# A nanobody against an OsmC family peroxiredoxin

The starting design is a nanobody (VHH) that lies across several strands and neighbouring loops of an OsmC family peroxiredoxin from Chloroflexota. All structures and outcomes here come from comparing predicted interfaces, not from measurement.

Target sequence: MVLHIIDEQHVRLELDHEDGLAVDGSPFGPLQMLAASLALCTASVMEDYATTAQFHLHNLAIDLTWDYAEQPYRVGQMRMQLEIGPEVPASRQKALLRAAEHQCTVHNTLTNATQIHTTMEVVGAEQA

Starting design: QVQLVESGGGLVQAGGSLRLSCAASGFIKIPLSAWWYRQAPGKEREWVAAINVLSGNTWYADSVKGRFTISRDNAKNTVYLQMNSLKPEDTAVYYCNVKAKLEDGSLERYWGQGTQVTVSA

A model of the two together, with the target as the first chain:
Amino acid sequence: MVLHIIDEQHVRLELDHEDGLAVDGSPFGPLQMLAASLALCTASVMEDYATTAQFHLHNLAIDLTWDYAEQPYRVGQMRMQLEIGPEVPASRQKALLRAAEHQCTVHNTLTNATQIHTTMEVVGAEQA
Amino acid sequence: QVQLVESGGGLVQAGGSLRLSCAASGFIKIPLSAWWYRQAPGKEREWVAAINVLSGNTWYADSVKGRFTISRDNAKNTVYLQMNSLKPEDTAVYYCNVKAKLEDGSLERYWGQGTQVTVSA
Repeated sequence: MVLHIIDEQHVRLELDHEDGLAVDGSPFGPLQMLAASLALCTASVMEDYATTAQFHLHNLAIDLTWDYAEQPYRVGQMRMQLEIGPEVPASRQKALLRAAEHQCTVHNTLTNATQIHTTMEVVGAEQA
Repeated sequence: QVQLVESGGGLVQAGGSLRLSCAASGFIKIPLSAWWYRQAPGKEREWVAAINVLSGNTWYADSVKGRFTISRDNAKNTVYLQMNSLKPEDTAVYYCNVKAKLEDGSLERYWGQGTQVTVSA
């Protein structure tokens, strides 16, 4: 797969003929990584569905864009546009979309509250 | 306003070749993907080929694999379909379809008006 960094608020993930993930462009910072994790999870769920339903996803692409919100400053909206080839059976297209939306752990994590606990330790000089 | 203009269609004998062009005009920031479709009289529009413009990766319908080649020229915002070993059953109106990021940041998909390809026996 190739992840293109289109700009600060847009990544495009493309299925290709090679294993693994290549990143094209910069910066690949925390928010691009967040968006990339959603895109990768979505692609993985869609490929799993296709395998189970015995068809192939040959030219899957995902464009993911986002906007910020205030109070606190955060990602407030993500928009995901999926491209699938017309070789995907028409009878399977709705189920494929439902799988992409409901079976992705990253999607479910982003749409539900997650508790985060933080501790801090100050490392001092070693005492004899 | 974005417009797609297909060109390069025409009449050709079976076994011949044509090169179709799809030129995009307007305020496109980044082309993302392009598709070629075709529609024969009385038939449903069918997909022919696709390209991911940034990577250059391509896909083809089984009916044209090995005969047709999709490509792009990013400097000209133009996508091509090289059609070799043409058959009478390739006769159709050929349409390009381009997804792009516009200068205002929106992601949009556009259809061209089509170009006629006629392959005589």

Numbering is sequential along each chain, without an antibody scheme. The binder's CDR1 meets target D7, R12 and E83, while CDR2 covers H4, E14 and the loop around N59. CDR3 sets two lysines against target D7, D63 and E83, and framework W47 rests on target P86.

## 1. W35Y/N52R/R109Y

Binder W35 packs against target E83, and N52 hydrogen-bonds to target R12 while touching E14. Binder R109 has no stable partner.

The variant ranks lower and is set aside. Y35 hydrogen-bonds to target E83, and Y109 only grazes the surface. R52 bonds to the target backbone at L15, N59 and L60, but brings its positive charge near R12. That repulsion, and the loss of binder S55's bond to target E14, may outweigh the gains.

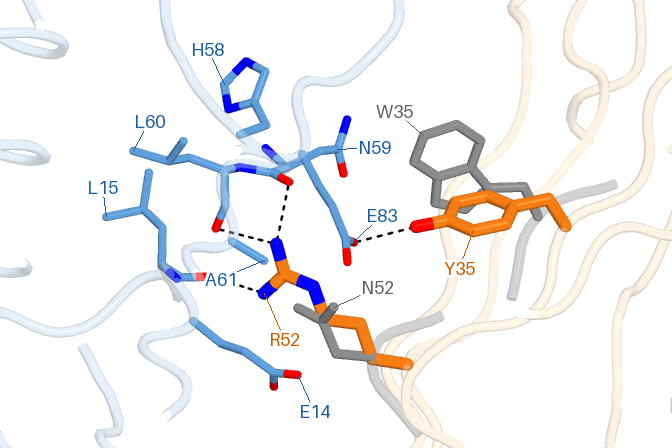
N52R and W35Y are shown near target E14, N59 and E83, with old side chains gray, new ones orange and target residues blue. Dashes in these pictures mark polar contacts in a single prediction; the text counts only contacts that most of the models share.

## 2. N52G

This substitution removes the CDR2 amide that bonds to target R12 and lies against E14.

Predicted binding is far weaker, and no reliable pose emerges. Since the substitution stands alone, position 52 evidently matters. Glycine probably both leaves a gap and loosens the loop.

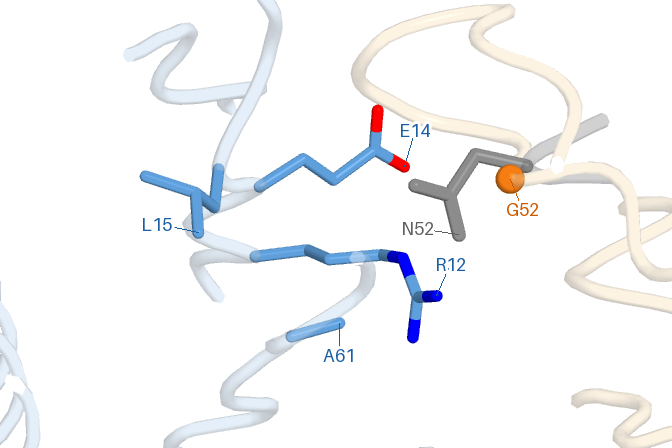
N52G is overlaid on the earlier pose beside target R12 and E14.

## 3. L32D/S33P/S55H

Binder L32 leans on target R12, while S33 and S55 hydrogen-bond to target E83 and E14, respectively.

The design ranks far worse and cannot be placed with confidence. Losing two hydroxyls that serve carboxylates is a plausible cause, as is putting a charge or a rigid proline into CDR1.

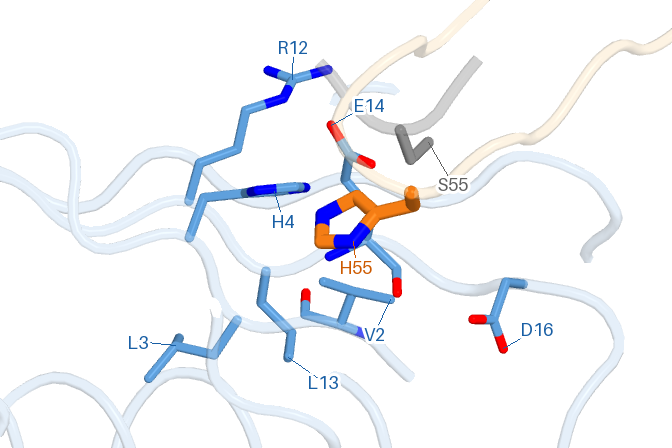
S55H is superimposed on the earlier pose near target H4, E14 and D16.

## 4. I30M/L54I/K101N

Binder I30 brushes target I6, and L54 rests on target H4. K101 forms a salt bridge with target D7 and a hydrogen bond with H10.

Predicted affinity decreases sharply, leaving the pose uncertain. A short, neutral asparagine cannot replace lysine's salt bridge, which makes K101N a suspect, although its effect is not isolated.

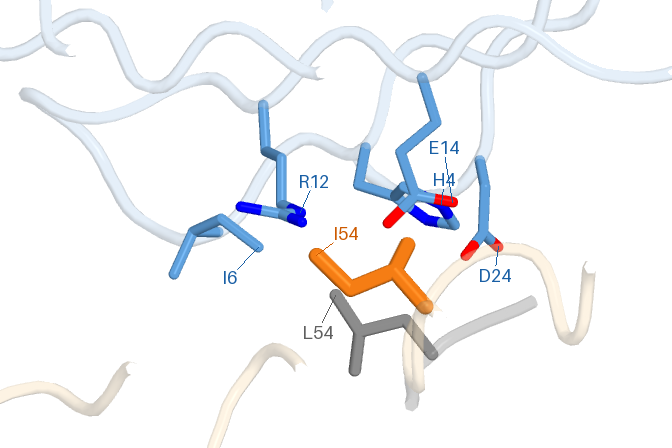
L54I is laid over the earlier pose beside target H4 and I6.

## 5. W59S/K99Y/L107F

Binder W59 covers target H58 and N59. K99 pairs with target D63 and E83 and bonds to Q81, while L107 lies against target H10, D63 and Q81.

This variant ranks far lower, with no dependable pose. It removes a charge from between two acids, adds bulk nearby and strips a ring from CDR2. Any of these could be responsible.

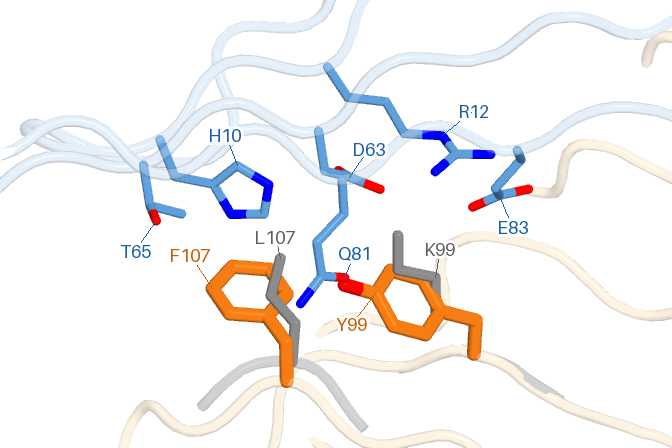
K99Y and L107F are overlaid on the earlier pose near target D63, Q81 and E83.

## 6. N52W/N57R/G105R

Binder N52 contacts target R12 and E14, N57 only skims target D16, and G105 has no lasting contact.

Predicted binding is stronger, and this becomes the best design so far. W52 spreads over target E14, L15, N59, L60 and A61 and hydrogen-bonds to E83. R57 bonds to the backbone of target D16, and R105 pairs with target D7 while touching Q9. Binder K99 loses its bridge to E83. The broad indole probably suits this patch, but the arginines may share the credit.

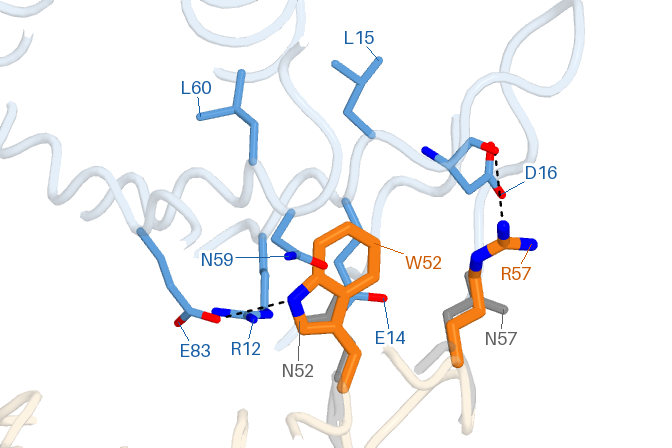
N52W and N57R appear with target E14, D16, N59 and E83.

## 7. W52L/R105E/R109E

Binder W52 now covers the patch around target E14 and A61, while R105 and R109 form salt bridges with target D7 and E83, respectively.

The result ranks far worse, and its placement is unreliable. Both charge reversals would face target acids, and leucine offers less surface than tryptophan, so repulsion and lost packing may combine.

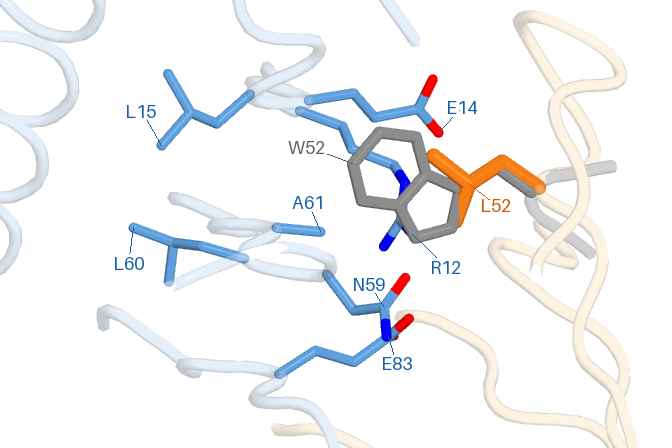
W52L is superimposed on the earlier pose near target E14, N59 and A61.

## 8. L107N

Binder L107, which packs against target H10, D63 and Q81, becomes a polar residue of similar size.

Predicted affinity decreases, so leucine stays. N107 makes only glancing contact with those residues and target T65. Although this surface is polar, it seems to favor nonpolar packing over another amide.

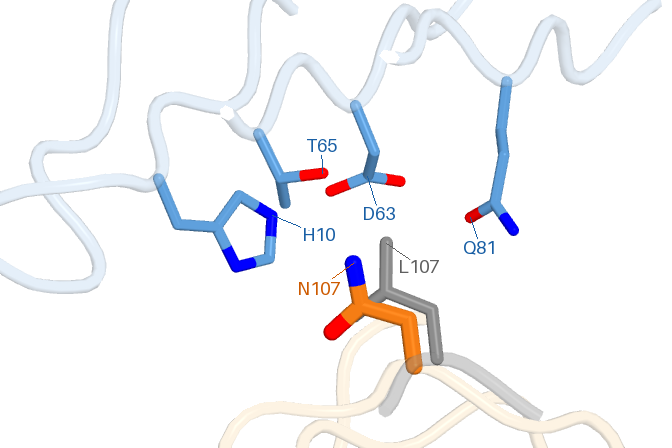
L107N is shown among target H10, D63, T65 and Q81.

## 9. K101R

Binder K101 bridges to target D7 and both bonds to and rests on H10.

The ranking is essentially unchanged, and the substitution is not adopted. R101 makes the same contacts, suggesting that either long cation serves. Elsewhere, binder K99 regains its bridge to target E83, while L107 slips off target H10.

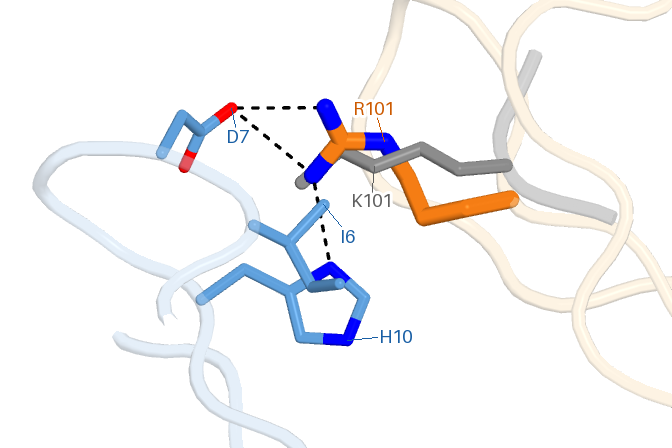
K101R appears beside target I6, D7 and H10.

## 10. L32I

Binder L32 lies against target R12, and the substitution moves its branch point closer to the backbone.

The variant ranks higher and is carried forward. I32 keeps target R12 and also reaches I6, which suggests a better nonpolar fit. Binder K99 recovers its bridge to target E83 as W52 loses its bond there, and the backbone of L107 gains a bond to target Q81.

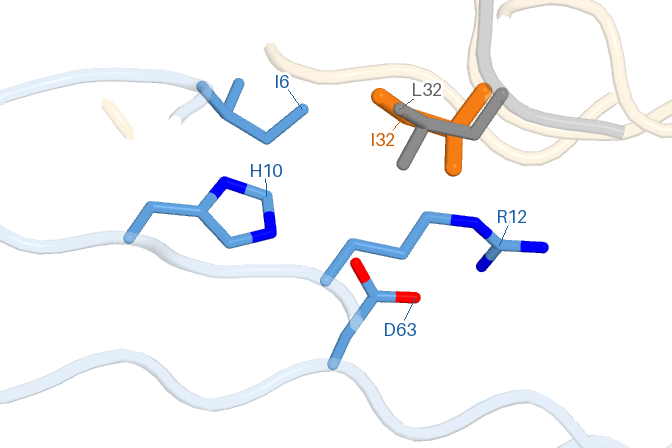
L32I is shown with target I6, H10 and R12.

## 11. S55V/K99R/L107Y

Binder S55 bonds to target E14, K99 engages target D63, Q81 and E83, and L107 sits on target H10, D63 and Q81.

Predicted binding is much weaker, and no convincing pose remains. Valine cannot supply serine's side-chain hydrogen bond, and the two larger CDR3 residues may crowd their shared site.

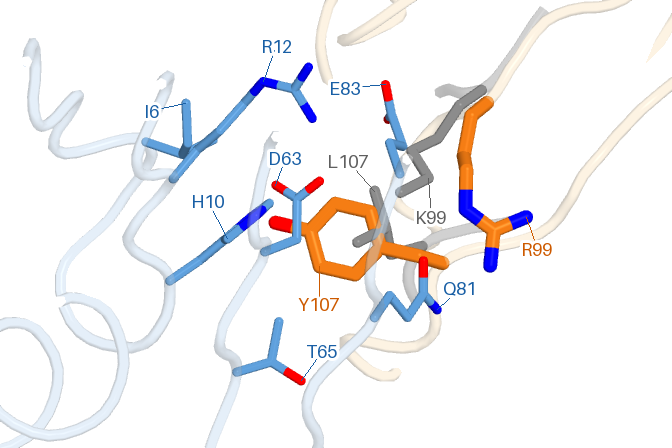
L107Y and K99R are laid over the earlier pose near target H10, D63 and Q81.

## 12. P31I/W59F/K101R

Binder P31 has no persistent contact. W59 packs against and bonds to target N59, and K101 holds target D7 and H10.

Predicted affinity increases, and all three substitutions are kept. F59 lies against target N59 and P86, R101 preserves lysine's contacts, and I31 still lacks a partner. In CDR1, K29 gains a bridge to target D7 and I32 reaches target H10, while in CDR2 W52 bonds to target E83 again. K101R made little difference alone, so a relaxed CDR1 or a better-fitting ring seems the likelier explanation.

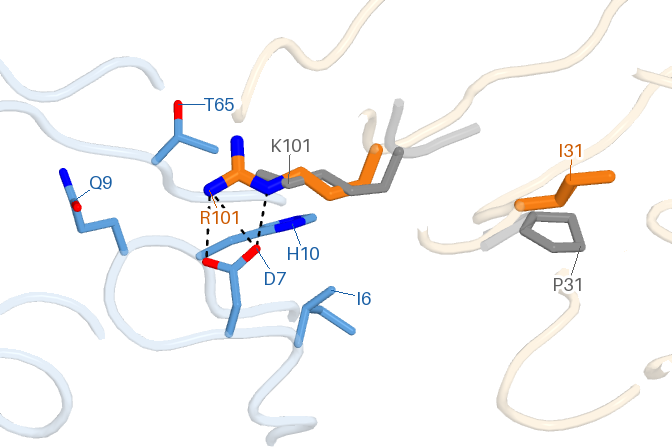
K101R and P31I appear with target I6, D7 and H10.

## 13. I32H

Binder I32 nestles among target I6, H10 and R12.

With histidine there, the design ranks far lower and has no trustworthy pose. Both leucine and isoleucine are accommodated, so a flat, polar ring probably fits poorly where a branched hydrocarbon packs well.

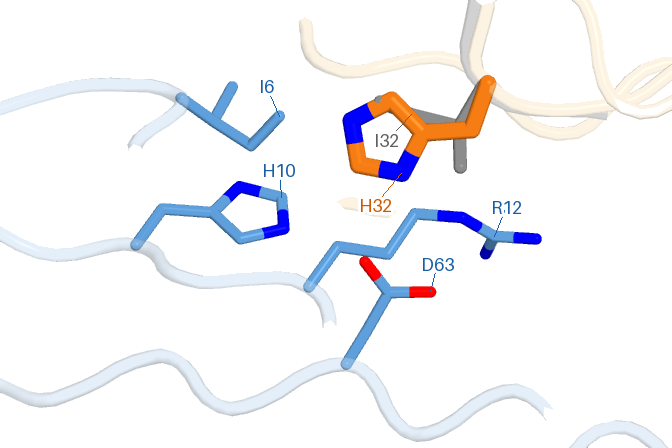
I32H is shown near target I6, H10 and R12.

## 14. L54I/S55R/R105V

Binder L54 touches target H4 and I6, S55 bonds to target E14, and R105 now bonds to and lies against target Q9.

The variant ranks worse and is dropped. I54 retains only target H4, and V105 makes no stable contact. R55 packs against target V2 and H4 and pairs with D16, but these additions apparently do not repay the lost packing and hydrogen bonds.

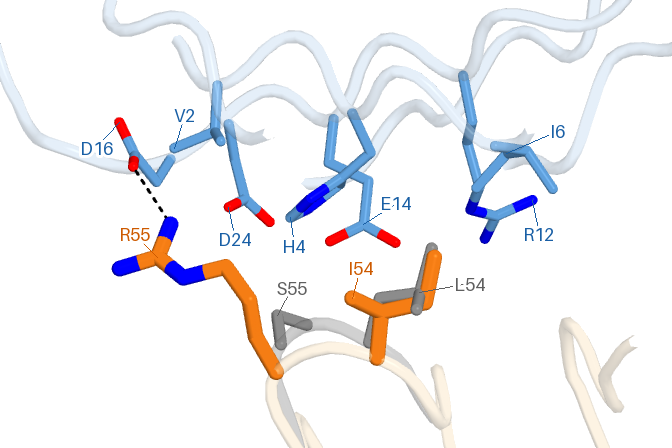
L54I and S55R appear with target V2, H4, E14 and D16.

## 15. L54D/R57Q/K99R

Binder L54 covers target H4 and I6, and R57 bonds to target N59 and the backbone of L15. K99 bridges target D63 and E83, close to R12.

Predicted affinity decreases greatly, and the pose is unresolved. Aspartate would put a charge against target I6, while arginine at 99 may fit badly beside target R12. Neither effect can be separated from that of R57Q.

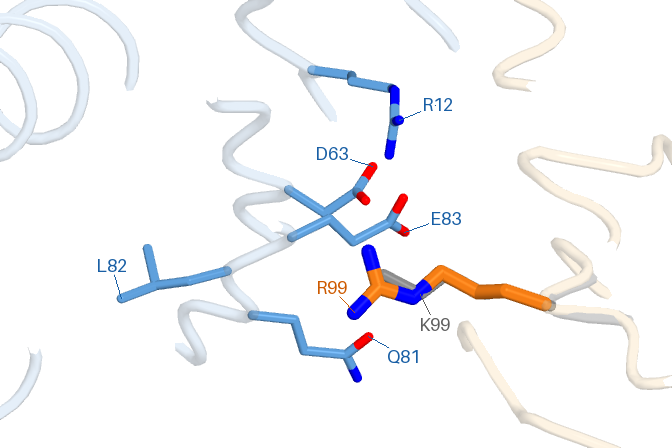
K99R is overlaid on the earlier pose among target R12, D63, Q81 and E83.

## What this target wants from a binder

The best design overall is variant 12, carrying P31I/L32I/N52W/N57R/W59F/K101R/G105R. It ranks far better than the start, and its interface is confidently predicted.

Final design: QVQLVESGGGLVQAGGSLRLSCAASGFIKIIISAWWYRQAPGKEREWVAAIWVLSGRTFYADSVKGRFTISRDNAKNTVYLQMNSLKPEDTAVYYCNVKARLEDRSLERYWGQGTQVTVSA

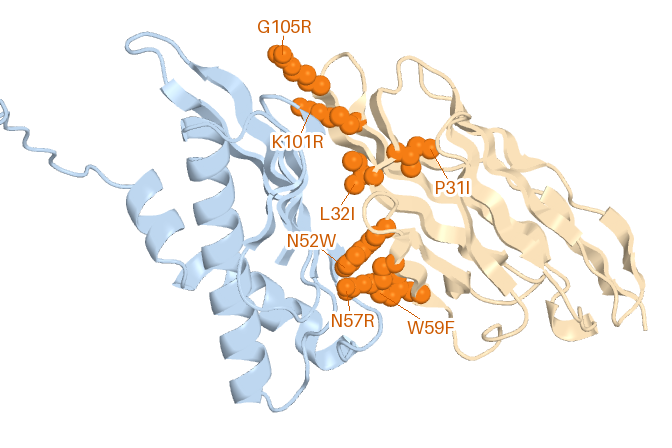
The final complex shows the target in pale blue and the binder in pale orange, with side chains that differ from the start as orange spheres.

The predictions favor close nonpolar packing on this largely polar face. Single substitutions support isoleucine at binder position 32 and leucine at 107, and show that 52 needs a side chain. Combined substitutions point, less directly, to tryptophan at 52, leucine at 54 and phenylalanine at 59.

They also favor cations and hydrogen-bond donors opposite the target's acids. Binder K29 and either lysine or arginine at 101 meet target D7. K99 spans target D63 and E83, with S33 and R109 also serving E83, and S55 bonds to target E14. Binder arginines at 57 and 105 add hydrogen bonds to the target's loops.

The clearest choices to avoid are glycine at 52, histidine at 32 and asparagine at 107. Every variant that replaces S55 or K99, or introduces an acid, also ranks lower, though always with other substitutions present. New polar contacts do not ensure stronger predicted binding when they come at the cost of existing ones.